The target is an SH3b domain-containing protein from Prevotella.

Target sequence: MAAMACWSAQAQAVKPVKMVIGPDGMACEYIGETADKYHAMCQDDGWVDKKESRIEYWSPEKGKGWVCCRKADGKVNIYKSADAKSAVVGQLTSTKGYIPESAACLGLEKGWYKVNKDGVVGYVKARTAWWRAKSLD

Starting minibinder sequence: QLPGERTYTDPITMPDDDVRYEVDSEVVVNGNNEVVDVKVTIVGGKPVSEEEKKDVEDFAERLAISLVKHHVAKEAQ

This is the structural model for those sequences.
């Protein structure tokens, strides 16, 4: 084999989702932090002190949780396949100040969430979305 | 700066897949505790496209506004 053959079997491992376990024992997706706080959906506003929480890693490929648009005021496409050139089959919308739309998570593959939104199965680019363990409704 | 306006500056760390973004945020609230201006600056991490940069900045803005609302609520206790 030529030395330049890139081994594509180094396909990206499915990454566990970093979860914040708050003082009530609730597990919410870690989405950011400051020096002394995590931002996660463990509290009414989603900010908890690090000293009152702990970190666990959970796997979305087990079909748990929900996927939302990451943008504060916008929408993201749900694609027919894990390819941005494939057909758009739905959308997830977020309006600033409101609970974002969500879709059931079916798994995470190579930077794409597989989702089910109201019976429509498709793919959302993971960089444009975030995952959470509980429904926002 | 108008009377009663306050500026919050917060560094925020957020992941996006394999990249850890560091973002400086600056949020201005008025006397009614309404957000009237937001500026975020990526100071760590390297977006691979203008689309990715915009997506990161949009998400960082959402986090920064949420953090300021948390600060304001806590100060009102």
């Amino acid at each position: 084999m030529a030395a330049m053959a890139c081994w594509s079997a180094q396909a990206q491992a499915v990454k566990p989702v970093k979860m914040v376990i708050g003082p009530d024992g609730m597990a919410c997706e870690y989405i950011g932090e400051t020096a002394d706080k995590y931002h996660a959906m463990c509290q009414d506003d989603g900010w908890v002190d690090k000293k009152e929480s702990r970190i666990e890693y959970w796997s979305p490929e087990k079909g748990k949780g929900w996927v939302c648009c990451r943008k504060a005021d916008g929408k993201v496409n749900i694609y027919k396949s894990a390819d941005a050139k494939s057909a758009v089959v739905g959308q997830l919308t977020s309006t600033k100040g409101y609970i974002p739309e969500s879709a059931a998570c079916l798994g995470l593959e190579k930077g794409w969430y597989k989702v089910n939104k109201d019976g429509v199965v498709g793919y959302v680019k993971a960089r444009t979305a975030w995952w959470r363990a509980k429904s926002l409704d | 700066q108008l009377p009663g306006e306050r500026t919050y500056t917060d560094p925020i760390t957020m992941p996006d897949d394999d990249v850890r973004y560091e973002v400086d945020s600056e949020v201005v609230v008025n006397g009614n505790n309404e957000v009237v201006d937001v500026k975020v600056t990526i100071v760590g991490g390297k977006p691979v496209s203008e689309e990715e940069k915009k997506d990161v900045e949009d998400f960082a803005e959402r986090l920064a506004i949420s953090l300021v609302k948390h600060h304001v609520a806590k100060e009102a206790q």

All structures and binding effects described here were computed, not measured.

## Mutant 1: L67M+H70E

Swapped into the baseline (the best design so far, initially the starting sequence), L67M+H70E impaired predicted binding. Both edits lay in the binder's helix, but neither design docked reliably, so contacts could not explain the loss.

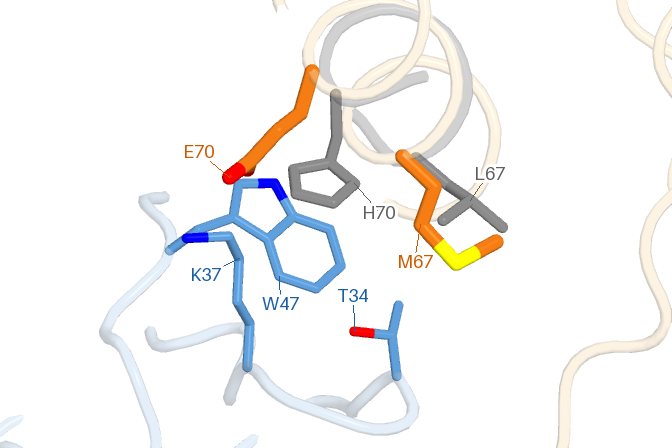
L67M+H70E near target T34, K37 and W47, with the old binder overlaid on the new pose; old side chains are gray, new ones orange and target residues blue. In every panel, a dashed line is a polar contact in that particular model; the text follows the consensus of the predictions, so the two can differ.

## Mutant 2: I12A+I65L

I12A+I65L yielded a binder predicted to grip the target less firmly than the baseline. It trimmed a hydrophobic side chain on the first strand and reshaped one on the helix. Placement on the target remained uncertain.

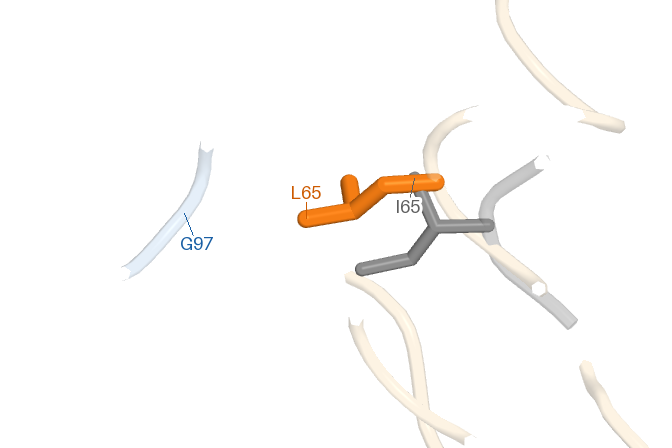
I65L near target G97.

## Mutant 3: S66A+L67I

When introduced into the baseline, S66A+L67I weakened modelled binding. The helix lost a hydroxyl and gained a β-branched residue, with no dependable pose to show which mattered.

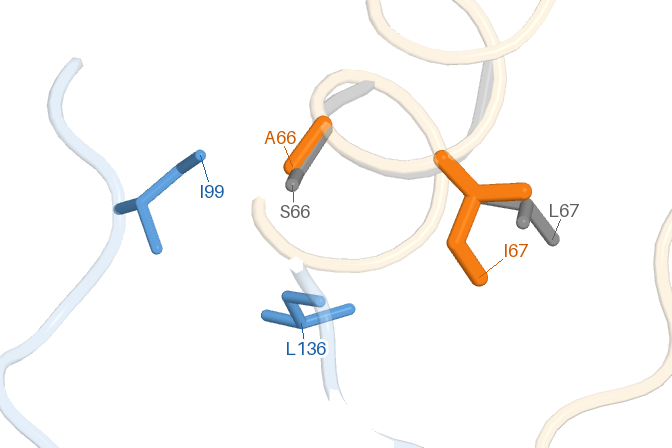
S66A+L67I near target I99 and L136.

## Mutant 4: E52R+L67I

Swapped into the baseline, E52R+L67I lowered predicted affinity. This mutant reversed a charge early in the helix and repeated L67I. Docking was still too uncertain to suggest a cause.

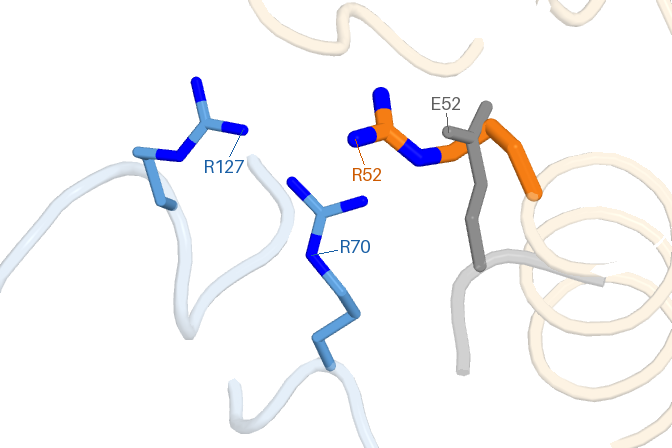
E52R near target R70 and R127.

## Mutant 5: I12K+F59W

I12K+F59W gave a looser predicted grip than the baseline. A strand hydrophobe became charged and a helix aromatic grew larger, but neither could be assigned a target partner.

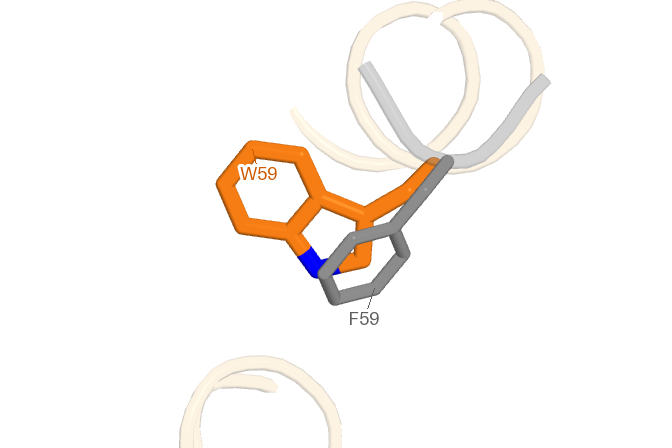
F59W, with no target residue close enough to be drawn.

## Mutant 6: P15V+V68A

When introduced into the baseline, P15V+V68A improved predicted binding, and both edits were carried forward. The binder now had a defined pose, with V15 on its first strand resting against target Y30. Unlike proline, valine has a backbone NH, which may have helped the strand pair with the target. A68, on the helix, made no consistent target contact, though an indirect contribution remained possible.

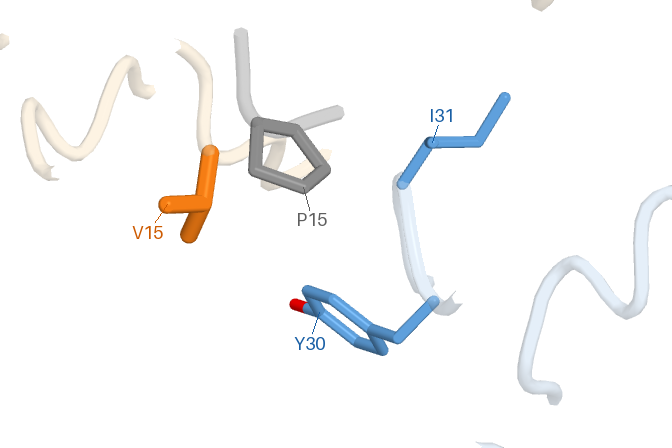
P15V beside target Y30 and I31.

## Mutant 7: P11K+F59L

Swapped into the baseline, P11K+F59L boosted predicted binding and was retained. Binder position 11 only grazed target E33 and T34, before and after. On the helix, F59 had leaned on target I31 and R70, whereas L59 kept only R70. A smaller side chain may have let the helix seat better, or the strand may have benefited from losing another proline.

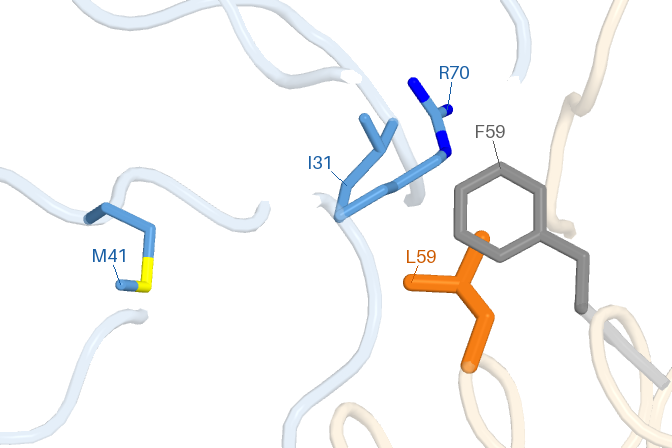
F59L beside target I31, M41 and R70.

## Mutant 8: L63Q+S66T

L63Q+S66T yielded a firmer predicted grip and became the baseline. Binder L63 had lain against target I31, H39 and W47. Q63 kept the I31 and H39 packing and added hydrogen bonds to H39 and the I31 backbone, suggesting that this partly hydrophobic site also offered useful polar partners.

Like the serine before it, binder T66 hydrogen-bonded to target W47, but it nestled against target D45 instead of bonding to its backbone. Binder I12 also reached target W47 and L59 reached target A72, although binder D58 came near the like-charged target D73.

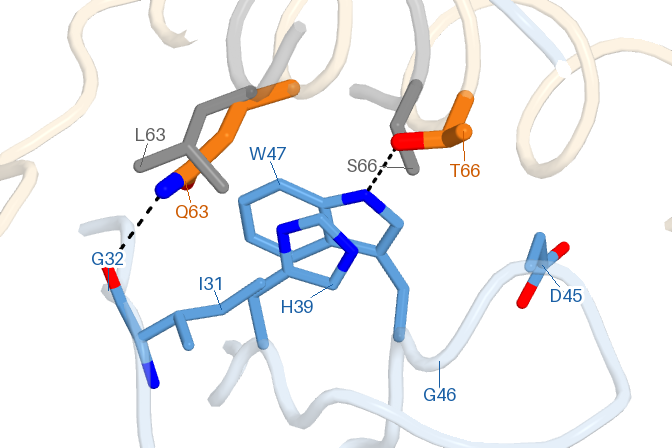
L63Q+S66T beside target I31, H39, D45 and W47.

## Mutant 9: T66A+H70D

When introduced into the baseline, T66A+H70D sharply impaired predicted binding. Alanine lacked the hydroxyl that had bonded to target W47 and hardly reached the surface. Binder D70 formed a salt bridge with target K37 and still touched W47, but lost the histidine's hydrogen bond to target D45, plausibly an unwelcome neighbor for another acid. The pose shifted, bringing binder K74 near target K37 and breaking salt bridges to target R70 and K71.

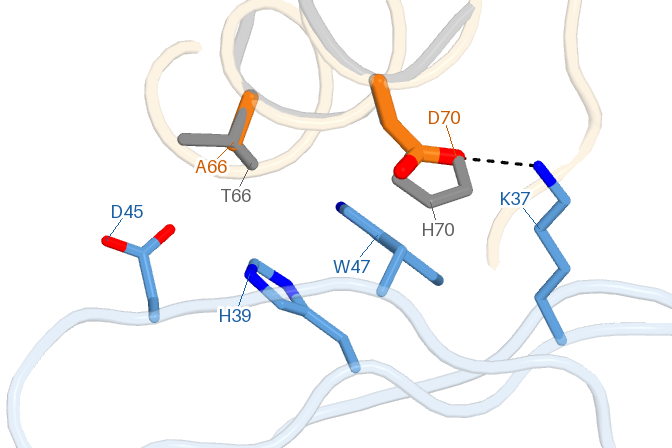
T66A+H70D beside target K37, H39, D45 and W47.

## Mutant 10: M14L+E61Y

Swapped into the baseline, M14L+E61Y greatly reduced predicted affinity. Either side chain at binder position 14 merely brushed target I31 and G32. Y61 gave up the glutamate's salt bridge to target K96 and found no stable replacement. Binder I12 also left target W47, and binder D55 left target K71. These losses did not reveal which edit was responsible.

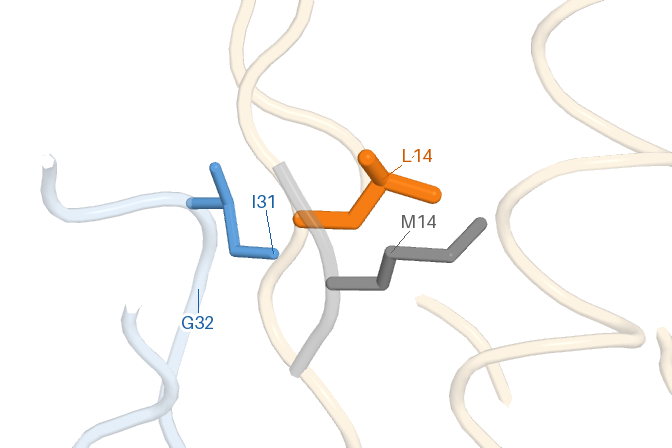
M14L beside target I31 and G32.

## Mutant 11: E61K+T66S

E61K+T66S yielded about the same predicted grip as the baseline and was not kept. The bridge to target K96 vanished again, so its loss alone probably did not explain the previous mutant. Binder S66 hydrogen-bonded to target D45 and W47, consistent with the hydroxyl mattering more than threonine's methyl. In a shifted pose, new strand contacts with target I31 and E33 may have offset losses elsewhere.

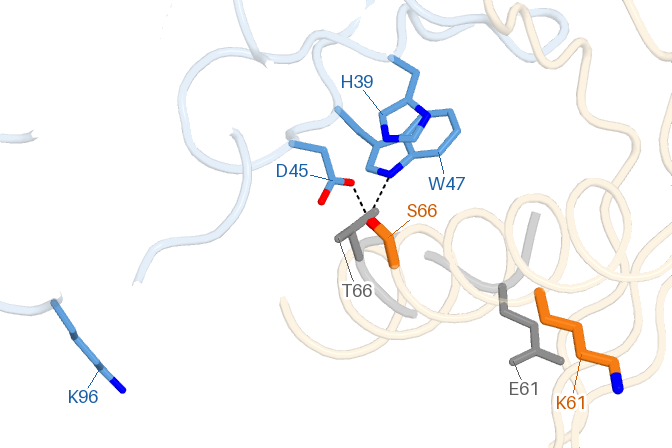
E61K+T66S beside target H39, D45, W47 and K96.

## Mutant 12: R62E+Q63R

When introduced into the baseline, R62E+Q63R had little effect on predicted binding and was set aside. Binder R62 had touched target A72 and hydrogen-bonded to target S94, while E62 had no lasting partner. Binder R63 lost the hydrogen bond to target H39 but preserved glutamine's packing and its bond to the target I31 backbone. The pose moved, and the contacts did not explain why the losses cost so little.

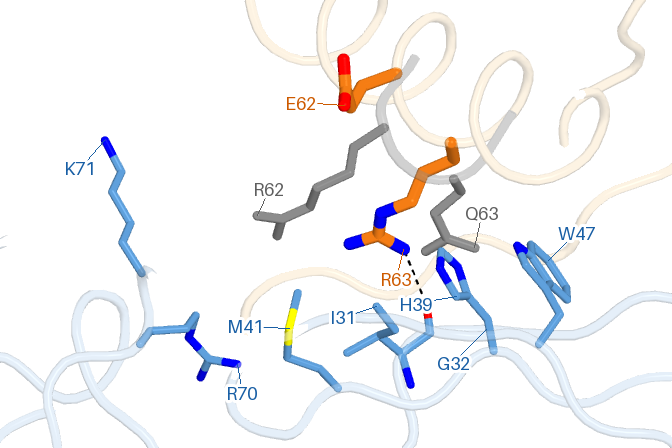
R62E+Q63R beside target I31, H39, W47, R70 and K71.

## Mutant 13: K11P+R62W

Swapped into the baseline, K11P+R62W impaired predicted binding. Binder W62 spread across target I31, H39, M41 and R70, abandoning arginine's contacts with A72 and S94. Position 11 stayed peripheral, but binder I12 and V15 lost their hold on target W47 and Y30. Since giving up R62 had been tolerated in the previous mutant, tryptophan's bulk or the restored strand proline seemed the likelier cause.

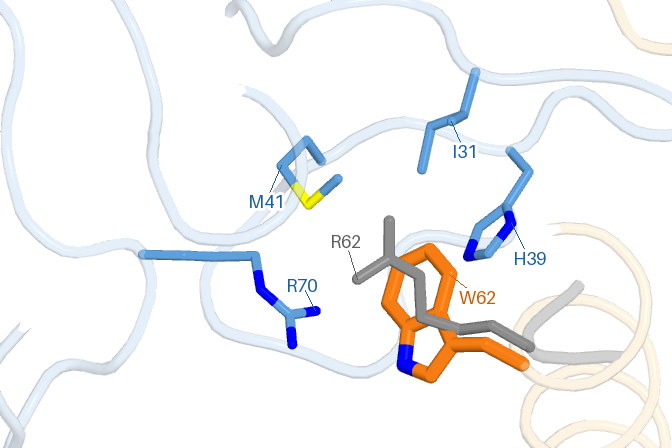
R62W beside target I31, H39, M41 and R70.

## Mutant 14: V15F+L59T

V15F+L59T yielded a binder predicted to grip more firmly, and it became the baseline. Binder F15 offered an aromatic ring to target Y30, though valine's backbone hydrogen bond with target I31 was gone. Where L59 had touched target A72, T59 lay against target R70 and hydrogen-bonded to it, a natural fit for a small hydroxyl side chain.

The pose shifted, and the binder's acids changed partners. D16 moved from target R70 to R127, E51 paired with target K125, and D55 released target K71. The gain could not be assigned to either edit alone.

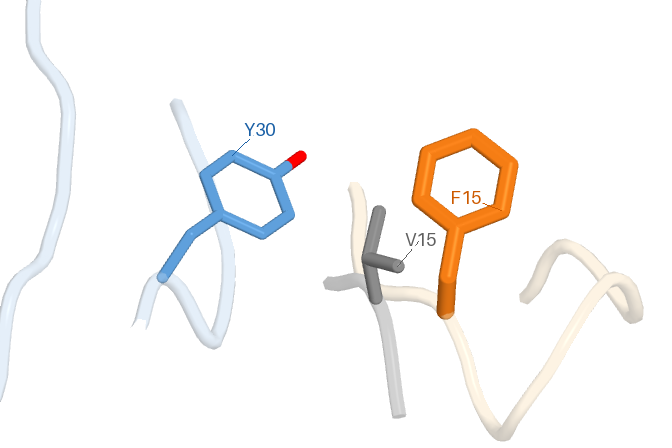
V15F beside target Y30.

## Mutant 15: F15P+T59F

When introduced into the baseline, F15P+T59F, which restored both starting residues, severely weakened predicted binding. Binder P15 still touched target Y30, and F59 contacted target I31 and R70 but could not hydrogen-bond. Binder D16 lost its bridge to target R127, D55 switched from target K125 to R127, and I12 left target W47. The result fitted the earlier gains on removing this proline and this phenylalanine, without separating their effects.

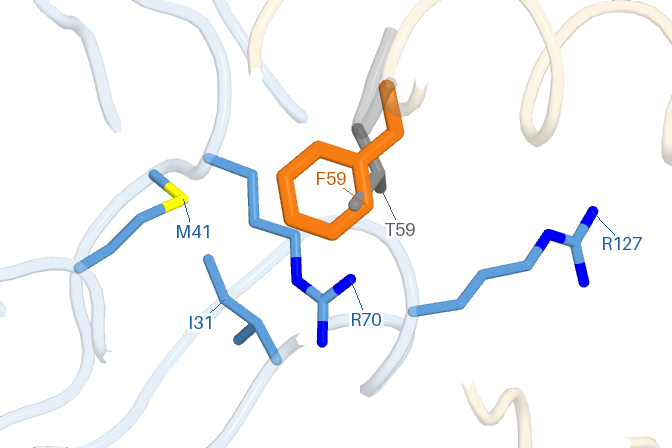
T59F beside target I31, M41, R70 and R127.

## Mutant 16: K11E+D18W

Swapped into the baseline, K11E+D18W cut predicted affinity sharply. In the binder's loop, W18 replaced a salt bridge to target K15 with simple packing. Binder E11 made only glancing contact, but placed an acid near target E33. The pose shifted, separating binder D16 from target R127 and I12 from target W47. Poorer charge matching at either site may have contributed.

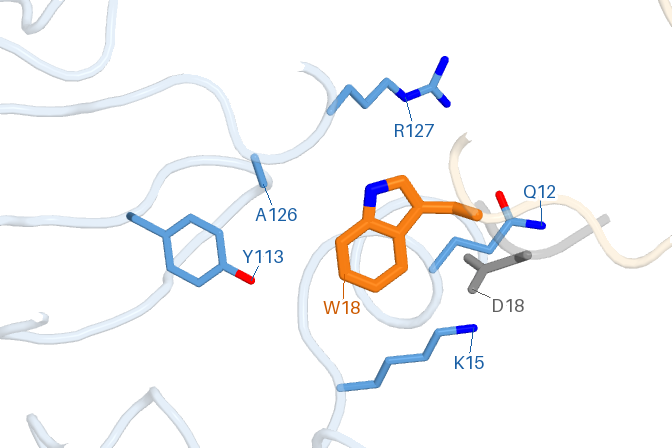
D18W near target Q12, K15, Y113, A126 and R127.

## Mutant 17: F15L+D16Q

F15L+D16Q left the predicted grip about unchanged and was not adopted. Binder L15 still met target Y30, and its backbone hydrogen-bonded to target I31 and R70, so an aromatic ring appeared dispensable. Q16 stayed against target R127 without the salt bridge. Binder D17 and E51 paired with that arginine instead, perhaps compensating, while binder I12 and D55 lost contacts.

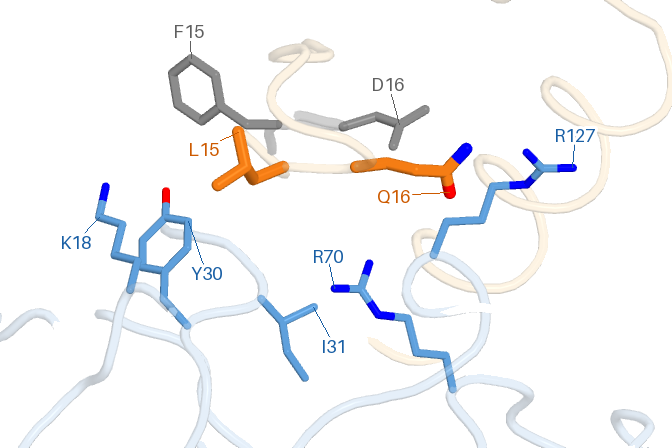
F15L+D16Q beside target Y30, I31, R70 and R127.

## The final design

Mutant 14 was the best overall, carrying P11K+P15F+F59T+L63Q+S66T+V68A relative to the start. Its predicted binding was far stronger, and its interface was modelled with confidence.

Final sequence: QLPGERTYTDKITMFDDDVRYEVDSEVVVNGNNEVVDVKVTIVGGKPVSEEEKKDVEDTAERQAITLAKHHVAKEAQ

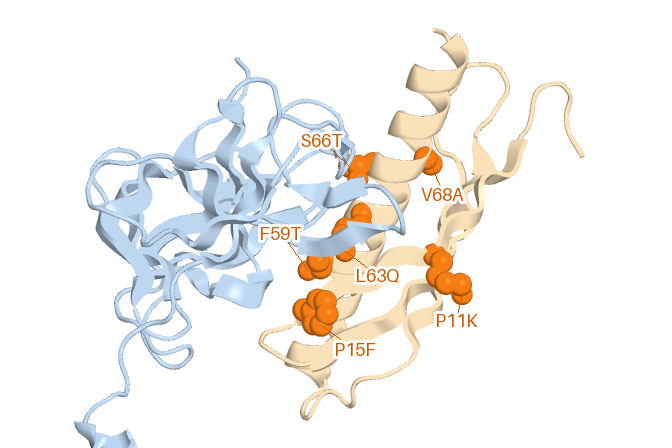
The final complex, with the target pale blue, the binder pale orange and side chains that differ from the start as orange spheres.

## What this target wants

The predictions favored a binder that engaged the target with both a strand and a helix. On the strand, the T13 backbone paired with target E33, I12 covered target W47, and position 15 needed a hydrophobe against target Y30, with phenylalanine or leucine both serving.

On the helix, they favored small, polar T59 at target R70, a long hydrogen-bonding residue at 63 near target I31, G32 and H39, and a hydroxyl at 66 near target W47. Binder L67 and H70 also covered W47, with H70 bonding to target D45. Binder R62 reached target K71 and S94 but appeared replaceable.

Acids suited the target's basic residues: binder D16 and E52 paired with R127, E51 and D55 with K125, and D18 with K15, although a neighboring acid could apparently stand in for D16.

The predictions disfavored proline at binder positions 11 and 15, large aromatics at 18, 59 and 62, alanine at 66, acids at 11 and 70, and the M14L+E61Y pair. Every edit was tested with a partner, so these single-position preferences remained inferences.